The surface that the binder comes to cover on human C2 domain-containing protein 3 (C2CD3) spans a short helical stretch, neighbouring strands and their adjoining loops, and mixes hydrophobic with polar side chains.

The target sequence is: SSGLLDVGLRYRRSPRTAEGVLAARTVSISVQIIRACGLQAAAKALAEREPALQFSATVGVNASVTTHLSFLPQGEQRRTHPVACSFCPEFSHHVEFTCNLVTQHCSGEACFLAELLEFAEVIFAVYHENTKSASDIISIESCKEYLLGVVKVPTKELLIKRSGITGWY

The 80-residue minibinder starts as: SEKVFIYVRGDDPEKLWEIAKKVAEEAAKLGLEFIVEYDPKTGTLIILVTGDSPEELEKAVELAKEIAEKYGAKVEVRRE

This is the structural model for those sequences.
């Protein structure tokens, strides 16, 4: 394996203050991005593709992770803080996606969040963050970030497991 | 949030990377966010610090300067 990501997913209902309308209720899908490991191979492959990038075999990458819930627009993705100089970064990062329990399909039809979760995924993308994108000091054409790997975790188990989903992927 | 760039220059790239590793270790203990890169054309280690608190940014700058100076490296700071 080229690397692993330690994550957790949970499905939580918002607290209620009154007996409510089910169609108006919201839920939180909580995502924990705990840590990664084994990024050495991905970093090496990146260095071969982008020879201007410099990596030390003993230091590591500037890692960050984006999280995207597949049925939400790409603009709803979230990003961790960067963790510098590691092949085994510890993020201890938490994001929440607030979703309506009843929502509308792209066709305009109402549907339950459970119908979306049956086929959805949480998509994690692990990046090396490039200082050049924050400054033009080194190169005019350098990229802001470089993809190290992608992890996809199906959400359907959230429909069954009350404690959520956790583990290495 | 504000950005500070710290340029660390020296003759030995291995020493520069050792500086980077020590800065990252201390930053993790303090909950500070750094990213680090090396420019071989100029022999410069580039440390980018971002934050919302000027006090925490200055702590990060002083941390990086202290570590770099212990290794005899020259340090230049540019605030954005």
């Amino acid at each position: 394996s080229s690397g692993l990501l330690d994550v957790g997913l949970r499905y939580r209902r918002s607290p209620r203050t009154a007996e409510g309308v089910l169609a108006a209720r919201t839920v939180s899908i909580s995502v924990q991005i705990i840590r990664a490991c084994g990024l050495q191979a991905a970093a090496k492959a990146l260095a071969e593709r982008e020879p201007a990038l410099q990596f030390s075999a003993t230091v590591g990458v500037n890692a960050s992770v984006t999280t995207h819930l597949s049925f939400l627009p790409q603009g709803e993705q979230r990003r961790t803080h960067p963790v510098a100089c590691s092949f085994c970064p510890e993020f201890s990062h938490h994001v929440e996606f607030t979703c309506n329990l009843v929502t509308q399909h792209c066709s305009g039809e109402a549907c339950f969040l459970a119908e979306l979760l049956e086929f959805a995924e949480v998509i994690f993308a692990v990046y090396h963050e490039n200082t050049k994108s924050a400054s033009d000091i080194i190169s005019i054409e350098s990229c802001k970030e470089y993809l190290l790997g992608v992890v996809k975790v199906p959400t359907k188990e959230l429909l069954i497991k009350r404690s959520g989903i956790t583990g290495w992927y | 949030s504000e950005k500070v760039f710290i340029y660390v220059r020296g003759d030995d790239p291995e020493k520069l990377w050792e500086i980077a590793k020590k800065v990252a270790e201390e930053a993790a203990k303090l909950g500070l966010e750094f990213i680090v890169e090396y420019d071989p054309k100029t022999g410069t280690l580039i440390i980018l610090v971002t934050g919302d608190s000027p006090e925490e940014l200055e702590k990060a700058v002083e941390l990086a300067k202290e570590i770099a100076e212990k290794y005899g490296a020259k340090v230049e700071v540019r605030r954005e």

All structures and changes in binding described here come from computational prediction, and none is measured in the laboratory. Every substitution is in the binder, and each mutant is built on and compared with the best design so far.

## Mutant 1: position 36

Changing valine 36 to threonine weakens predicted binding, and valine stays. The substitution puts a hydroxyl in place of a methyl on the binder's second strand, but neither design is reliably placed on the target, so contacts cannot explain the result.

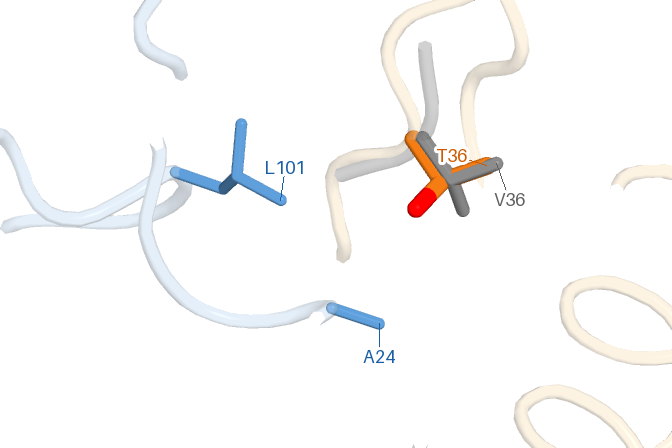
Valine 36 to threonine near target Ala24 and Leu101, with the old binder overlaid on the new pose, the old side chain gray, the new one orange and target residues blue. Throughout, dashed lines are the polar contacts of just the one model drawn; the text follows the consensus of the predictions, so the two can differ.

## Mutant 2: position 37

Glutamate 37 to threonine also makes the modelled interaction weaker and is discarded. The second strand loses a negative charge, and the binder's placement remains uncertain.

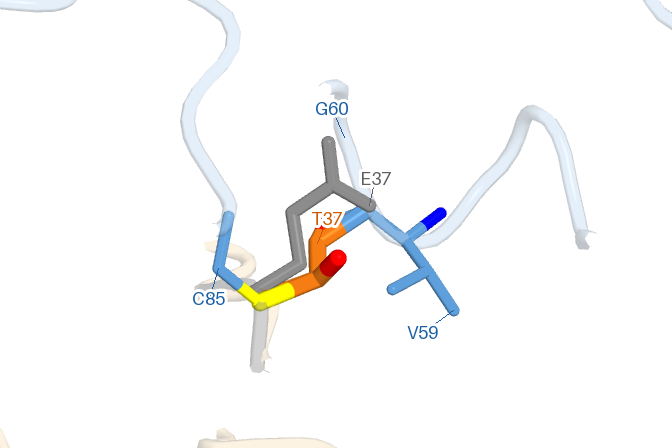
Glutamate 37 to threonine, overlaid in the new pose near target Val59, Gly60 and Cys85.

## Mutant 3: position 36

With valine 36 to phenylalanine, predicted binding is again weaker. An aromatic ring settles the placement no better than a hydroxyl does, and the starting design stands.

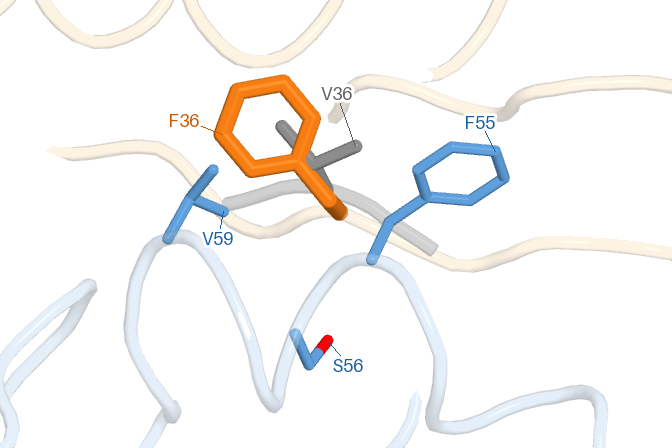
Valine 36 to phenylalanine, overlaid in the new pose near target Phe55, Ser56 and Val59.

## Mutant 4: positions 33 and 34

Glutamate 33 to tyrosine and phenylalanine 34 to valine together make the modelled interaction far stronger. The binder now has a defined position, with its second strand against the target: Tyr33 rests on target His81 and Pro82, and Val34 meets target Ala84.

Tyrosine offers a flat face to the histidine and proline rings, while the smaller valine may let the strand approach more closely. Their contributions cannot be separated, and both are carried forward.

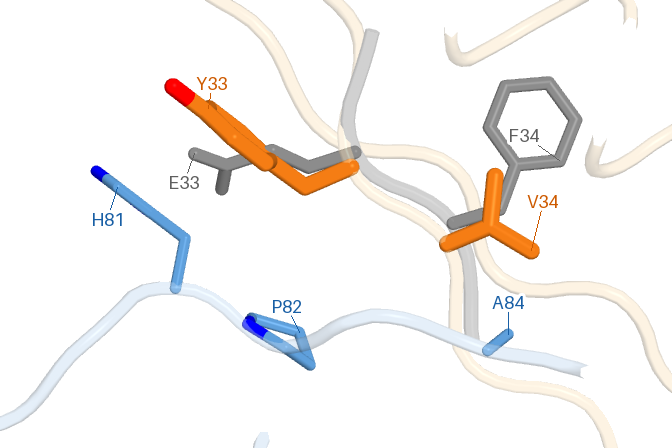
Glutamate 33 to tyrosine and phenylalanine 34 to valine, with target His81, Pro82 and Ala84.

## Mutant 5: position 37

On this new background, glutamate 37 to threonine gives weaker predicted binding and is not kept. Both side chains lie against target Asn130 and Thr131, and threonine adds hydrogen bonds to Thr131. However, the binder shifts and its Ile35 loses contact with target Thr131, so the rearrangement may cost more than the new bonds return.

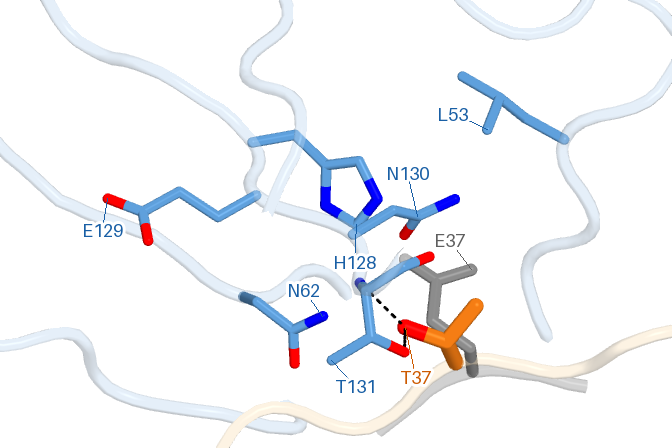
Glutamate 37 to threonine, with target Asn62, Glu129, Asn130 and Thr131.

## Mutant 6: positions 21 and 35

The modelled interaction gets far weaker with lysine 21 to valine and isoleucine 35 to glutamine, and both are dropped. In the binder's first helix, Lys21 only grazes target Thr58 and Cys85, whereas valine sits against Val59 and Cys85.

On the second strand, Ile35 spans target Asn62, Pro82, Glu129, Asn130 and Thr131, but glutamine retains only Asn62 and Pro82. Losing this branched hydrocarbon is a plausible cause, although the substitution is not tested alone.

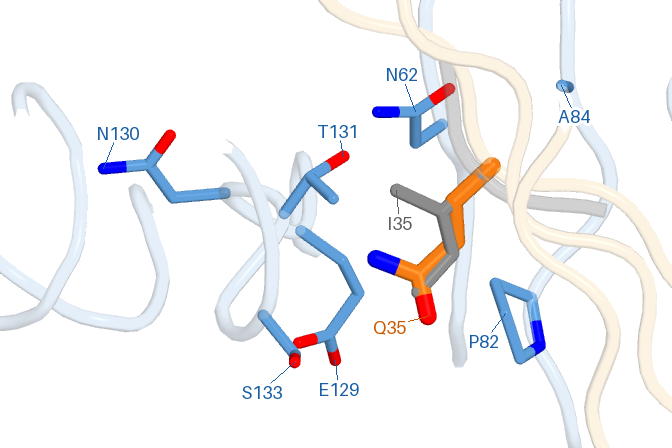
Isoleucine 35 to glutamine, with target Asn62, Pro82, Glu129, Asn130 and Thr131.

## Mutant 7: positions 24, 28 and 33

Combining alanine 24 to leucine, alanine 28 to arginine and tyrosine 33 to glutamate greatly weakens predicted binding, so none is retained. Beforehand, binder Ala24 touches target Cys85, Tyr33 covers target His81 and Pro82, and Ala28 has no steady partner. Afterwards, the binder cannot be reliably placed. Removal of the tyrosine ring is a likely contributor, but the helix substitutions may share responsibility.

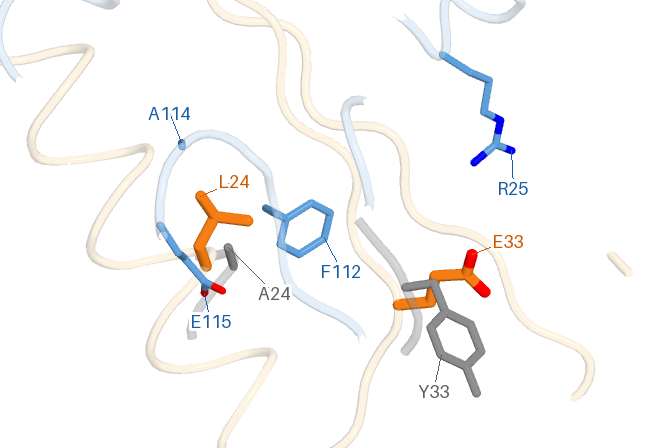
Alanine 24 to leucine and tyrosine 33 to glutamate, overlaid in the new pose near target Arg25, Phe112, Ala114 and Glu115.

## Mutant 8: positions 13 and 37

Proline 13 to tryptophan with glutamate 37 to threonine leaves predicted binding far weaker, and the pair is rejected. Unlike proline, Trp13 reaches from the first helix to target Gln54, while Thr37 hydrogen-bonds to target Asn130 and Thr131.

The binder moves, however, separating its Trp17, Ala24 and Ile35 from target Ser56, Cys85 and Thr131, respectively. The decline exceeds that with threonine alone, suggesting that tryptophan is unhelpful in this arrangement.

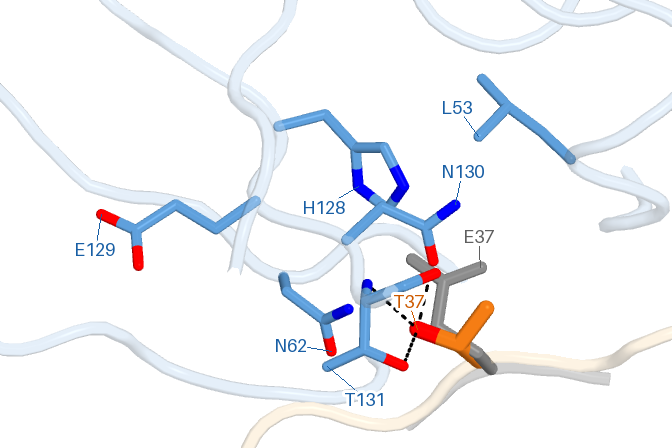
Glutamate 37 to threonine, with target Leu53, Asn62, Asn130 and Thr131.

## Mutant 9: positions 4, 24 and 37

With valine 4 to isoleucine, alanine 24 to isoleucine and glutamate 37 to threonine, the modelled interaction gets stronger, and all three are kept. Binder Ile24 extends alanine's contact with target Cys85 to Ala84. Thr37 stays against target Asn130 and Thr131 and gains a hydrogen bond to the latter's backbone. Position 4 has no consistent target contact before or after.

As the binder shifts, it gives up some contacts but brings its Phe5, Trp17 and Tyr38 onto target Thr131, Cys85 and Phe55, respectively. Since threonine alone is unfavourable, the gain presumably requires one or both isoleucines, perhaps through fuller hydrophobic packing at position 24.

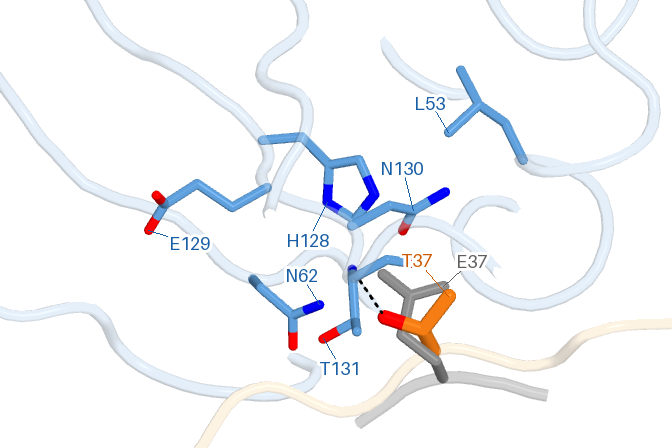
Glutamate 37 to threonine, with target His128, Glu129, Asn130 and Thr131.

## Mutant 10: positions 11, 12, 13, 28 and 49

Aspartate 11 to leucine, aspartate 12 to serine, proline 13 to tryptophan, alanine 28 to arginine and valine 49 to isoleucine make predicted binding slightly stronger. All five enter the best design so far.

None of the old residues steadily contacts the target, and among the new ones only Trp13 does, now meeting target Phe55. Binder Val36 also reaches Phe55 as Leu45 draws away, and binder Lys3 hydrogen-bonds to target Ser142. An aromatic partner may suit tryptophan better than the glutamine it meets in mutant 8, but no single substitution can be credited.

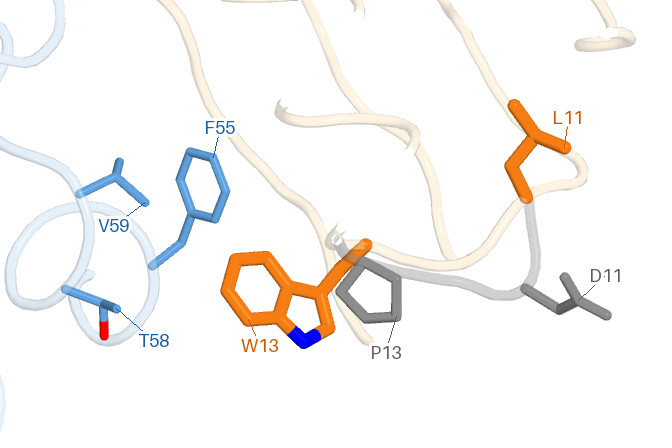
Proline 13 to tryptophan and aspartate 11 to leucine, with target Phe55, Thr58 and Val59.

## Mutant 11: position 39

Aspartate 39 to proline makes the modelled interaction far weaker and is set aside. Binder Asp39 only brushes target Ser133, yet the mutant has no dependable placement. Proline restricts the backbone and lacks an amide hydrogen, so it may distort the end of the second strand.

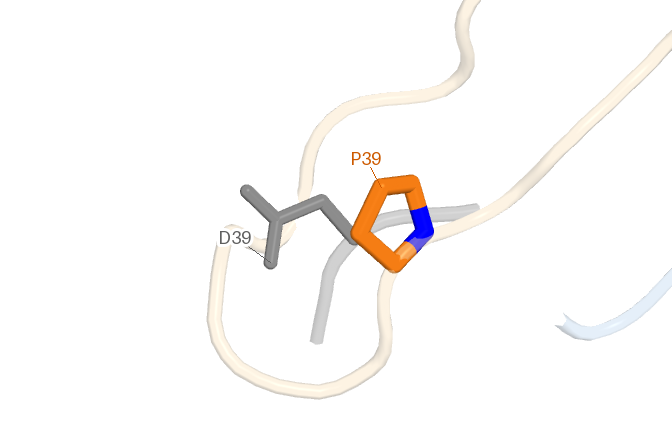
Aspartate 39 to proline, overlaid in the new pose, with no target residue near enough to draw.

## Mutant 12: positions 13 and 45

After tryptophan 13 to glutamate and leucine 45 to tyrosine, predicted binding is far weaker, and neither is kept. Position 13 exchanges packing against target Phe55 for a glancing contact with Gln54. On the third strand, position 45 trades a marginal contact with target Phe55 for one with Val59.

Binder Trp17, Val36 and Tyr38 also lose Phe55. The hydrophobic cluster appears to come apart, whether from the new charge, the bulkier tyrosine or both.

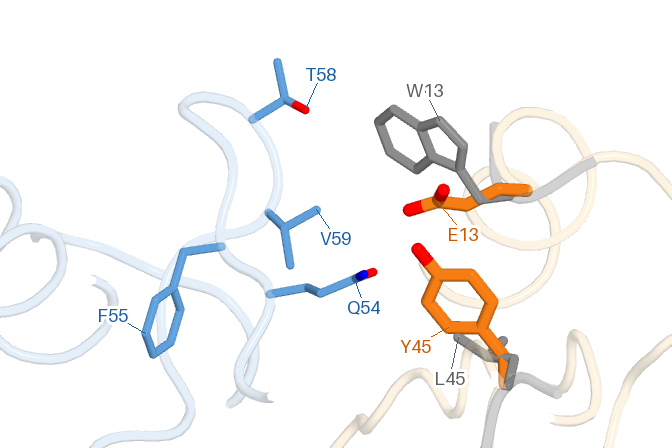
Tryptophan 13 to glutamate and leucine 45 to tyrosine, with target Gln54, Phe55, Thr58 and Val59.

## Mutant 13: positions 8, 9 and 41

Valine 8 to isoleucine, arginine 9 to glutamate and lysine 41 to arginine sharply weaken the modelled interaction and are discarded. The binder's placement becomes uncertain, although none of the original residues, in the first strand and a loop, steadily touches the target. The contacts do not explain this result.

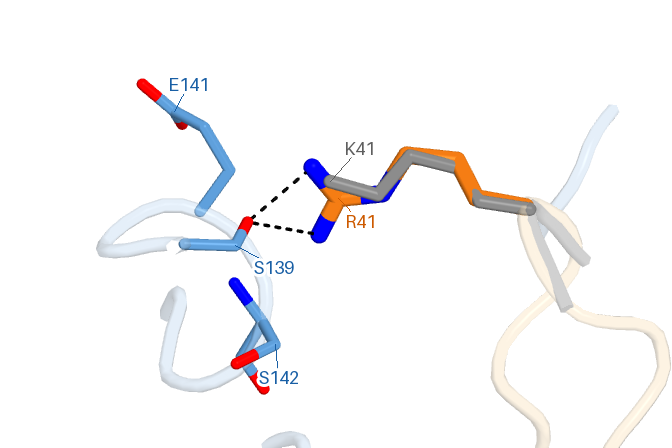
Lysine 41 to arginine, overlaid in the new pose near target Ser139, Glu141 and Ser142.

## Mutant 14: position 11

Leucine 11 to methionine leaves predicted binding essentially unchanged, and leucine stays. Neither side chain engages the target consistently from this loop. Elsewhere, binder Leu45 settles against target Phe55, while binder Arg78 leaves target Ile137.

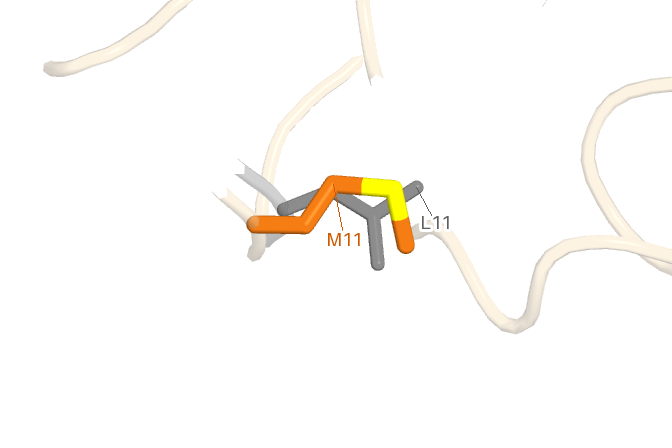
Leucine 11 to methionine, with no target residue near enough to draw.

## The resulting interface

The best design overall is mutant 10, which also carries the substitutions of mutants 4 and 9. Its interface is confidently modelled, and its predicted binding is far stronger than that of the starting design.

Its sequence is: SEKIFIYVRGLSWEKLWEIAKKVIEEARKLGLYVIVTYDPKTGTLIILITGDSPEELEKAVELAKEIAEKYGAKVEVRRE

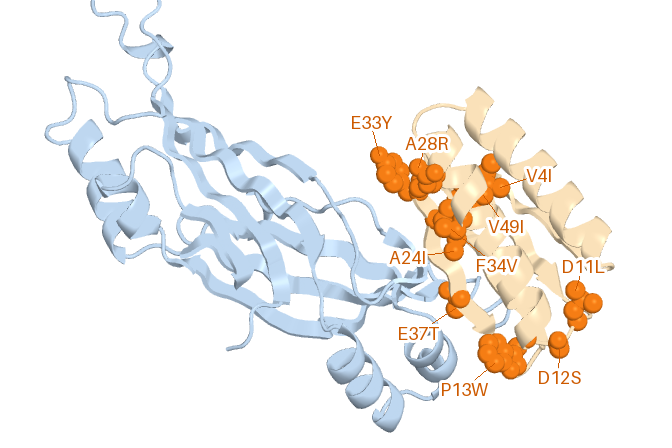
The final complex, with the target pale blue, the binder pale orange and side chains that differ from the start as orange spheres.

The predictions favor a binder that lays its second strand along the target. That strand offers an aromatic ring at position 33 to target His81 and Pro82, a compact hydrophobic residue at 34 to Ala84, and a branched hydrocarbon at 35 to Asn62, Pro82 and Glu129. Binder Val36 adds a backbone hydrogen bond to target Asn62. Threonine at 37 bonds to the backbone of target Thr131, but features in a gain only alongside isoleucines at 4 and 24.

They also favor hydrophobic cover for target Phe55, supplied by binder Trp13, Trp17, Val36 and Tyr38, with Ile24 over target Ala84 and Cys85. Since most substitutions come in groups, these preferences are inferences. On that evidence, the predictions argue against glutamate at binder position 13 or 33, glutamine at 35, proline at 39, and hydrogen bonds gained at the expense of existing packing.